User: What is the target, and where does the binder sit?

Reply: It is a PAS domain-containing protein from Asticcacaulis. The site combines an exposed strand near its C-terminus, a neighbouring helix and nearby loops.

User: Here are the sequences.

Target: MAHNSTIQFIDAWRALQETPQKAPARDAFDPTRMKSLMPQMLMLAAGDRNGGFTFRLAGGFIEQLHGGGLKGRDFTAMFAPAFQAPLIVALTSARHREQPLLLCVTASVGAETISAEILLTPLRNSAGLIDRFVGLYQPLGSPPDAFRLEAFYEGVPRAGLLSLKSARLQTADTPALPAHLRLVSIEGRLIA

Starting binder: GLSEEEVIEFFRRFLREEYGIDPDRYVSNIRVERLPDGRTFRVTFILRNGERKYEMVMTFEEVN

Folding the sequences together gives this model.
């Protein structure tokens, strides 16, 4: 199950929701209520001109872990190329469903493997648009002193743990397609 | 076998149901390619997210 800090963060986010289907207002979120977690917090833009999912803020722990400032950098570009397109779809889905996304990532530094959870929760602006994710970076073990930025490039998104609570309409009387199709892979690139 | 139109209909439903992405609002330029094995379909499309556009490919296999 998720780390206690990740659970604390998502519970705080859910407590701000007016309904279970809608993300809470951005101005209702107060990070100082989880002061001890602030070094592990991040904020991403969602769908703006700065590259889709760019860091607006990153706590000092995260920046130290990655060797420098992250503001303005593309969150998805930190992952290995094979994972970037699935991640883009997962972030897009979390935004449209207005639900948290929990990423279970692994990183390799030489022969060592480091695991982490990255929770992203959507926030709604005053115009009713989901324009930010706020979240928590939670290591699941001690990172090495020389933990580097490329450690996230090998992350494997485990999207949808919380989106599995989304309702699915299933009509037994609706004619089915002649055959079922299963998703095998997602590839993609930014073109504008 | 499935026609191009049947695969597109499945794909649009799949995005809506599995990802919550409304294809009418956020997707354009859907193209389908049947691979030589006859059971695999490559669906190419443009995904919009704010001002960003992504050229995406989702690959599907028929389930027996």
């Amino acid at each position: 199950m998720a780390h206690n800090s990740t659970i604390q963060f998502i519970d705080a986010w859910r407590a701000l929701q007016e309904t279970p289907q809608k993300a809470p207002a951005r101005d209702a979120f107060d990070p100082t209520r989880m002061k001890s977690l602030m070094p592990q917090m991040l904020m991403l833009a969602a769908g703006d001109r700065n590259g889709g999912f760019t860091f607006r803020l990153a706590g000092g722990f995260i920046e130290q872990l990655h060797g420098g400032g992250l503001k303005g950098r593309d969150f998805t570009a930190m992952f290995a190329p094979a994972f970037q397109a699935p991640l883009i779809v997962a972030l897009t889905s979390a935004r449209h469903r207005e639900q948290p996304l929990l990423l279970c990532v692994t990183a390799s530094v030489g022969a060592e493997t480091i695991s982490a959870e990255i929770l992203l929760t959507p926030l709604r602006n005053s115009a009713g648009l989901i324009d930010r994710f706020v979240g928590l970076y939670q290591p699941l073990g001690s990172p090495p002193d020389a933990f580097r930025l490329e450690a996230f490039y090998e992350g494997v998104p485990r999207a949808g743990l919380l989106s599995l609570k989304s309702a699915r309409l299933q009509t037994a009387d609706t004619p089915a397609l002649p055959a079922h199709l299963r998703l095998v892979s997602i590839e993609g690139r930014l073109i504008a | 076998g499935l026609s191009e139109e049947e695969v597109i209909e499945f794909f649009r439903r799949f995005l809506r149901e599995e990802y919550g992405i409304d294809p009418d609002r956020y997707v354009s330029n859907i193209r389908v390619e049947r691979l030589p094995d006859g059971r695999t379909f490559r669906v190419t499309f443009i995904l919009r997210n704010g001002e960003r556009k992504y050229e995406m490919v989702m690959t599907f296999e028929e389930v027996n």

How do they meet?

Reply: The binder's third strand pairs with target residues H180 to A192, while its first helix and following loop lie against the target helix. All structures and binding effects here are computed predictions, not measurements. Each variant is compared with the working design, the best so far.

User: In the binder's third strand, F60 touches target L181, R182 and L183, and E61 forms a salt bridge with target R182. What does F60I/E61Y do?

Reply: It is predicted to bind much more weakly. I60 reaches only target L181, and Y61 keeps the backbone bond without the salt bridge. Lost ring coverage, charge pairing or both may be responsible.

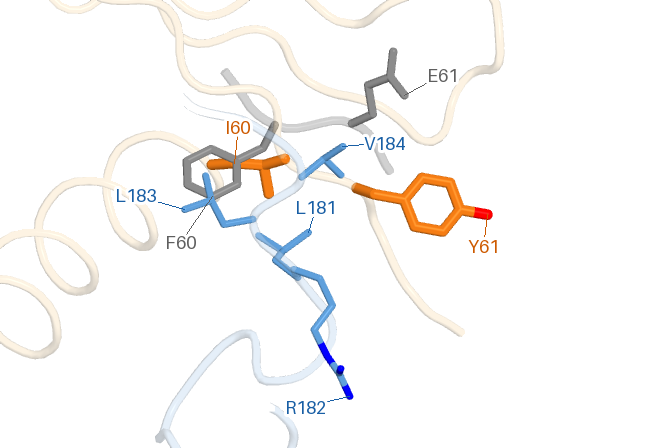
F60I/E61Y beside target L181 to V184, with old side chains gray, new ones orange and target residues blue. Dashes in these pictures mark polar contacts in a single prediction; only those that persist from model to model count as bonds in the text.

User: And L2N/T59Q? Loop residue L2 rests on target A179 and L181, while T59 hydrogen-bonds to target S185.

Reply: This is expected to hurt. N2 only grazes the target, and Q59 keeps just its backbone bonds. A polar residue plausibly covers target L181 less well than leucine.

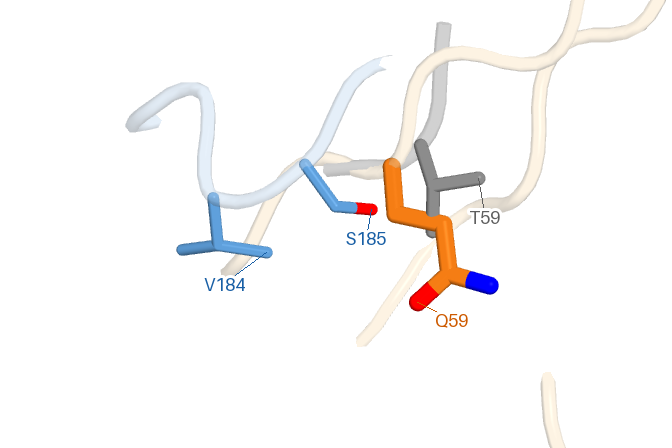
T59Q with target V184 and S185.

User: Helix residue F14 meets target L183, and loop residue I21 meets target T92. What about F14L/I21V?

Reply: Much weaker binding is predicted. L14 contacts target L177 instead, and V21 hardly reaches target T92. The smaller side chains probably leave gaps.

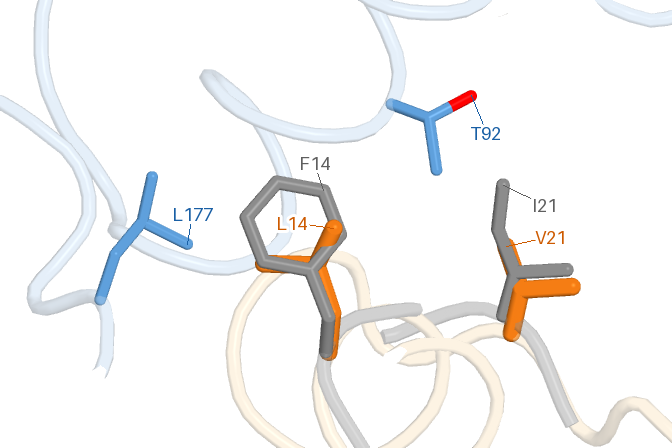
F14L/I21V with target T92 and L177, the old binder overlaid on the new pose.

User: F60L/E62S/V63L changes F60 again, plus E62, against target A179 and L181, and V63, against target H180 and R182. How does it fare?

Reply: It is expected to hurt badly. L63 preserves valine's contacts, but L60 touches only target L183 and S62 makes little contact, suggesting that thinner coverage of target L181 is costly.

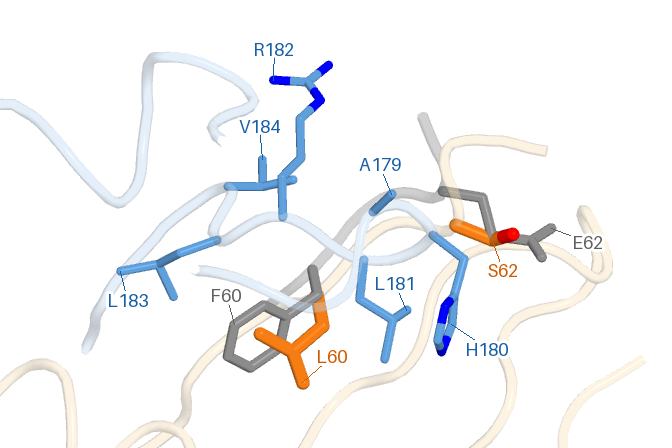
F60L/E62S with target A179 through V184.

User: What about R13I/Y26Q? Helix residue R13 brushes target L177, and loop residue Y26 lies against target H96.

Reply: The variant is predicted to bind more weakly. I13 settles against target L177, but Q26 has no lasting contact and binder I21 leaves target T92. The ring may help seat this loop.

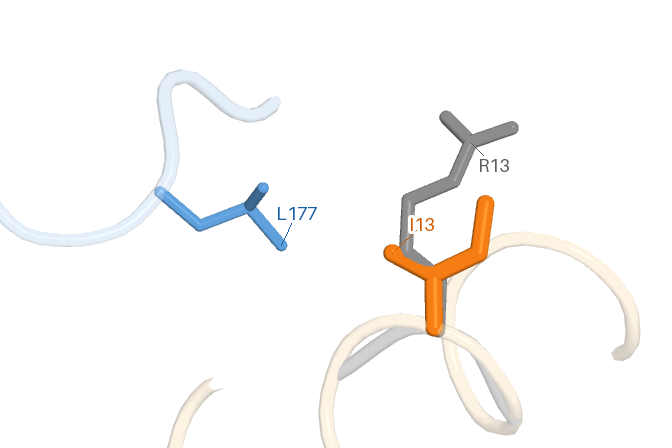
R13I with target L177, the old binder overlaid on the new pose.

User: Loop residue E51 touches target R49, and E62 touches target A179 and L181. What follows from E51R/E62D?

Reply: Predicted binding is far weaker. Both new residues merely skim the target. Arginine may be unwelcome near target R49, and aspartate may be too short to cover target L181.

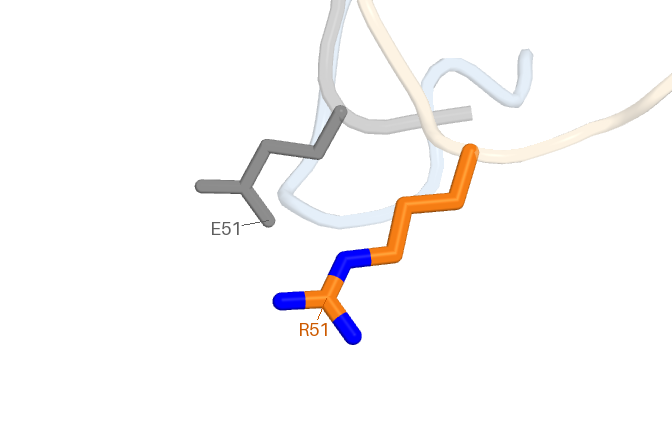
E51R, the old binder overlaid on the new pose, with no target residue near enough to draw.

User: E51G/M58F changes that same loop residue along with M58, a strand residue against target V89, L183 and I186. What happens?

Reply: It is predicted to bind more tightly and becomes the working design. G51 forms backbone hydrogen bonds with target D48 and R49, while F58 keeps methionine's partners. Either a flexible turn or a better-filled hydrophobic patch could explain the gain.

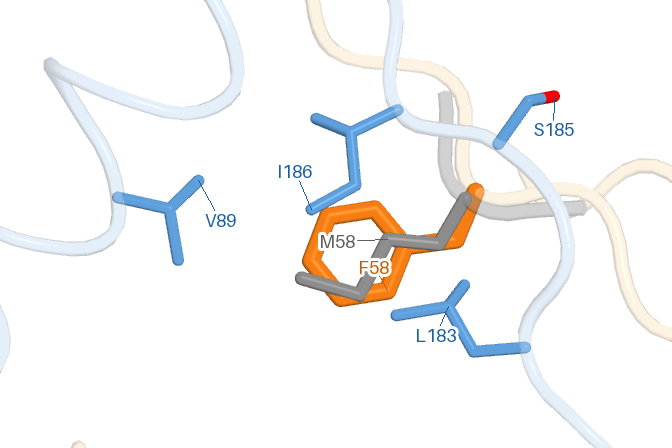
M58F with target V89, L183, S185 and I186.

User: And F41V/V63H? F41, in the second strand, touches target L181; V63 touches target H180, L181 and R182.

Reply: This is expected to hurt greatly. The binder cannot be placed reliably, so contacts offer no explanation.

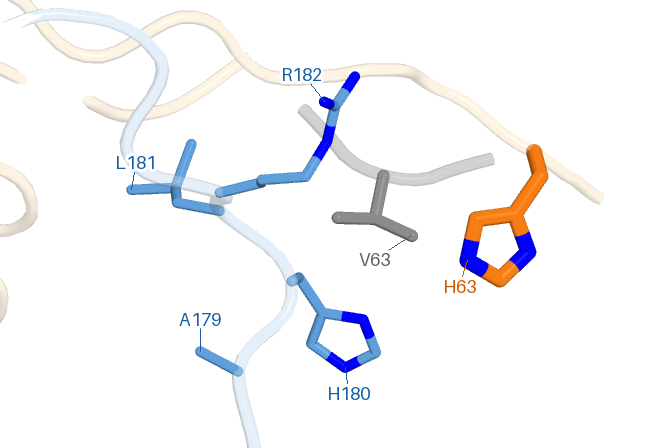
V63H with target A179 to R182, the variant overlaid on the earlier design's pose.

User: In the helix, F10 contacts target A179 and L181, while E17 touches target L177 and bonds through its backbone to target R97. What about F10Y/E17D?

Reply: Predicted binding is about the same, so the working design stays. Y10 still covers target L181 and hydrogen-bonds to its backbone, and D17 retains the bond to target R97. These conservative substitutions seem tolerated together.

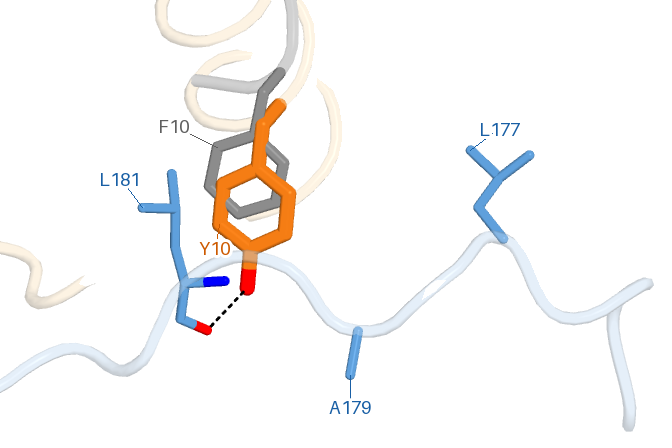
F10Y with target L177, A179 and L181.

User: K53N/Y54W/F58T alters the pairing strand. K53 pairs with target I191 and A192, Y54 touches target I88, R189 and L190, and F58 covers target V89, L183 and I186. The result?

Reply: It is predicted to bind much more weakly. W54 adds target Q84, but N53 loses target A192 and T58 reaches only target I186. Threonine is probably too small for that patch, though its effect is not isolated.

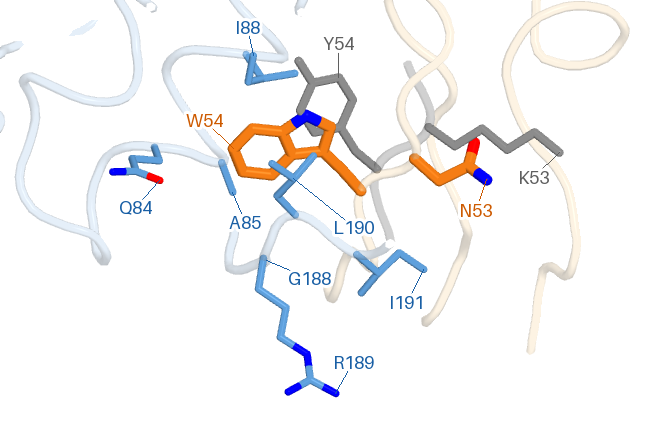
K53N/Y54W with target Q84, A85, I88 and G188 to I191.

User: What of E18I/N49D? Helix residue E18 touches target L177 and bonds to its backbone; N49 touches target F53 and hydrogen-bonds to target R95.

Reply: The pair is expected to help and is carried forward. I18 lies against target L177, its backbone bonding to target R97. D49 touches target T92, forms a salt bridge with target R95 and hydrogen-bonds to target H96. Nonpolar contact and complementary charge could both contribute.

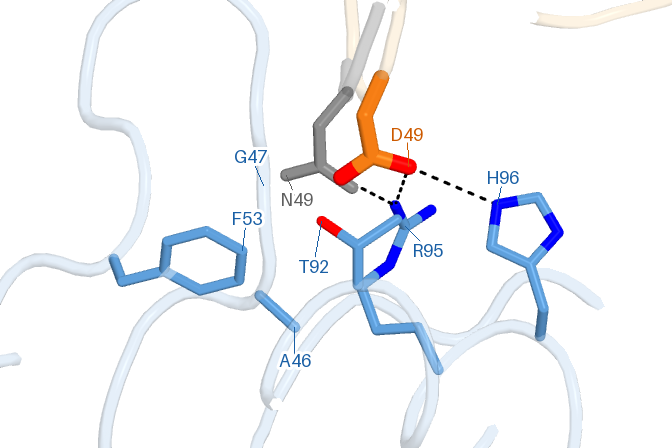
N49D with target F53, T92, R95 and H96.

User: Helix residue Y19 rests on target V89 and S93, and F58 shares target V89. How does Y19Q/F58L do?

Reply: Far weaker binding is predicted, and the binder shifts position. Q19 still touches target V89 and keeps its backbone bond to target S93, but L58 loses target V89. The rings probably provide bulk needed between the target's helix and strand.

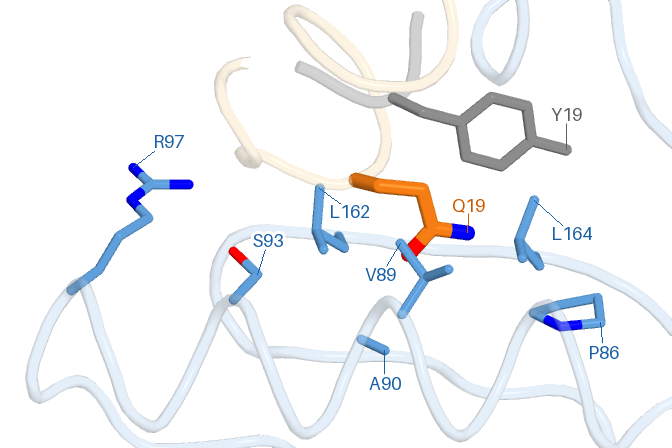
Y19Q with target P86, V89, A90, S93 and R97.

User: And L47W/G51E/T59K? L47, in the second strand, grazes target T92, G51 now grazes target A192, and T59 touches target V184 and hydrogen-bonds to target S185.

Reply: Tighter binding is predicted, making this the working design. W47 spreads across target I88, V89 and T92, E51 bonds backbone to backbone with target R49, and K59 retains the strand pairing. Binder D49 loses its salt bridge. Tryptophan's broad contact is a plausible cause, but it shares the result with the other substitutions.

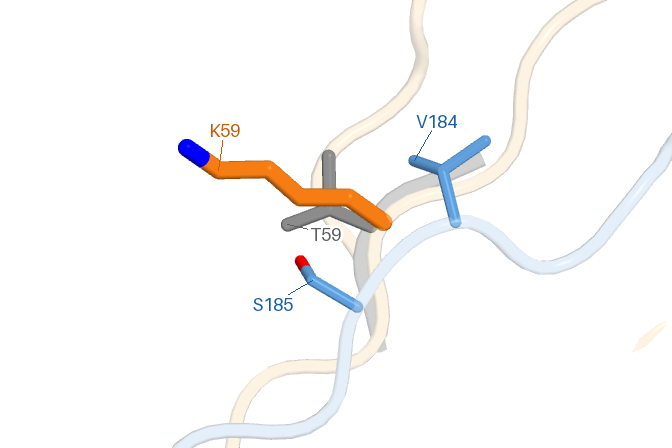
T59K with target V184 and S185.

User: Loop residue R25 sits near like-charged target R95, D49 contacts target G51 and G52, and K59 pairs with target V184 and S185. What does R25E/D49N/K59T do?

Reply: Little change is predicted, and it is not adopted. E25 only brushes target H96, N49 stays by target G51, and T59 regains the hydrogen bond to target S185. Removing the apparent repulsion brings no net gain in this combination.

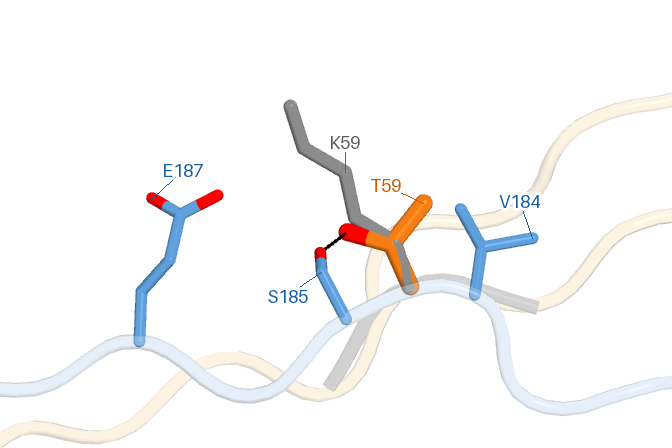
K59T with target V184, S185 and E187.

User: What about K59S/E61Q, where K59 pairs through its backbone and E61 has the salt bridge to target R182?

Reply: Binding is expected to stay similar, leaving the working design unchanged. S59 hydrogen-bonds to target S185, and Q61 keeps its backbone pairing. The salt bridge seems dispensable here, although a new one between binder R42 and target E187 may compensate.

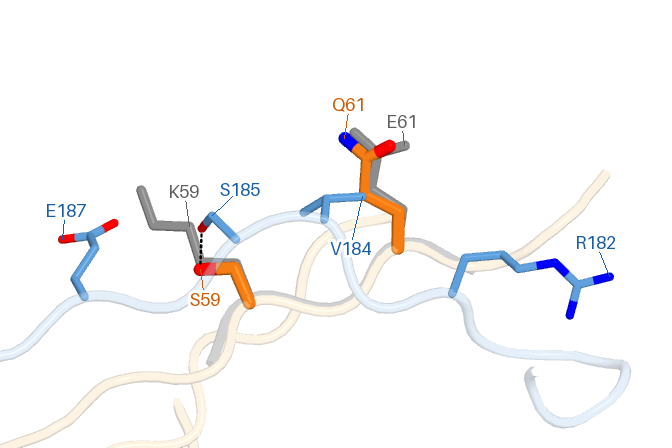
K59S/E61Q with target R182, V184, S185 and E187.

User: R13 now touches target L177, I21 touches target T92 and S93, and Y26 hydrogen-bonds to target R95 and H96. How does R13H/I21R/Y26F fare?

Reply: It is expected to hurt severely. The binder moves, and none of the new residues holds a contact. Phenylalanine lacks tyrosine's hydroxyl, and arginine may suit this basic helix poorly.

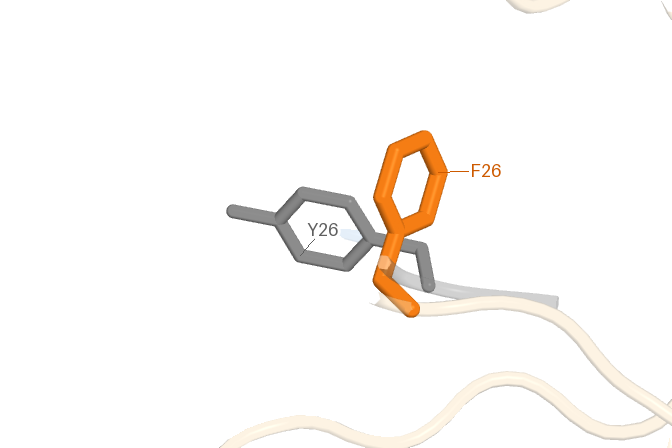
Y26F, the old binder overlaid on the new pose, with no target residue near enough to draw.

User: And R13K/K59N, with R13 against target L177 and K59 paired with target V184 and S185?

Reply: Predicted binding hardly changes, so it is not kept. K13 preserves the contact, and N59 adds hydrogen bonds to target S185 and E187. Position 59 appears to contribute mainly its backbone.

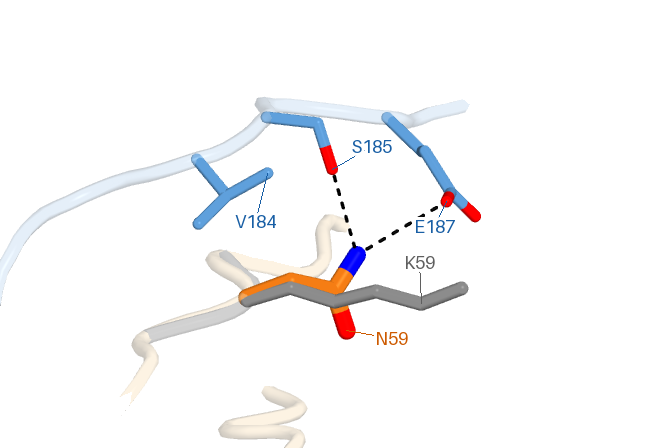
K59N with target V184, S185 and E187.

User: R52 touches target G51 and G52 and forms a salt bridge with target D74. F58 covers target V89, L183 and I186, and E62 touches target L181. What about R52T/F58T/E62N?

Reply: Much weaker binding is predicted, with no dependable placement to inspect. That fits the earlier losses when positions 58 or 62 shrink, but the cause is unresolved.

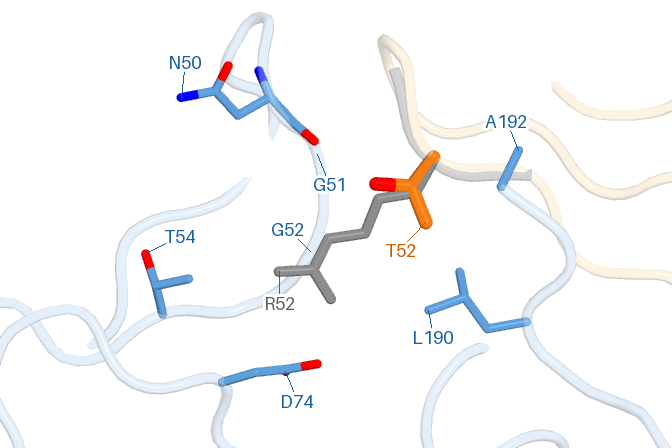
R52T with target N50, G51, G52 and D74, the variant overlaid on the earlier design's pose.

User: Which design is best overall?

Reply: The one carrying E18I/L47W/N49D/M58F/T59K, with position 51 back to glutamate. It is predicted to bind much more tightly than the start, with a confidently modelled interface.

Final binder: GLSEEEVIEFFRRFLREIYGIDPDRYVSNIRVERLPDGRTFRVTFIWRDGERKYEMVFKFEEVN

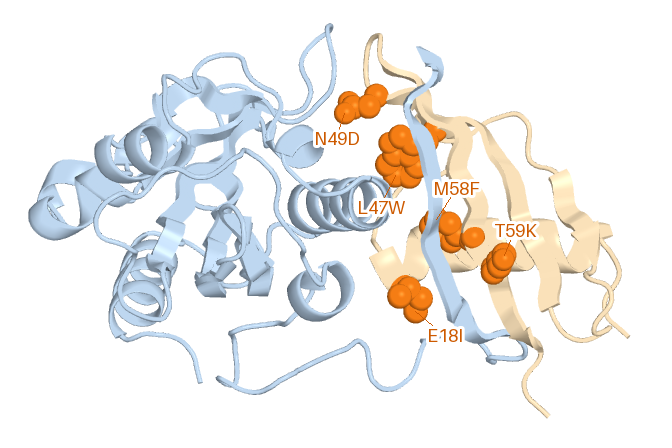
The final complex, with the target pale blue, the binder pale orange and side chains that differ from the start as orange spheres.

User: What does this target want from a binder?

Reply: The predictions favor backbone pairing along binder positions 53 to 63, backed by large hydrophobic side chains. Binder F58 and Y19 cover target V89 and L183, while F14, F41, F60 and an aromatic residue at 10 cover target L181 or L183. Against the target helix, they favor binder W47, I21 and the hydrogen-bonding Y26, with I18 nearby. Binder position 59 accepts several polar residues, and 61 tolerates glutamine.

They disfavor shrinking the aromatic core, shortening binder E62, and placing arginine at binder positions 21 or 51. Because the substitutions come in groups, these preferences for individual positions remain inferences.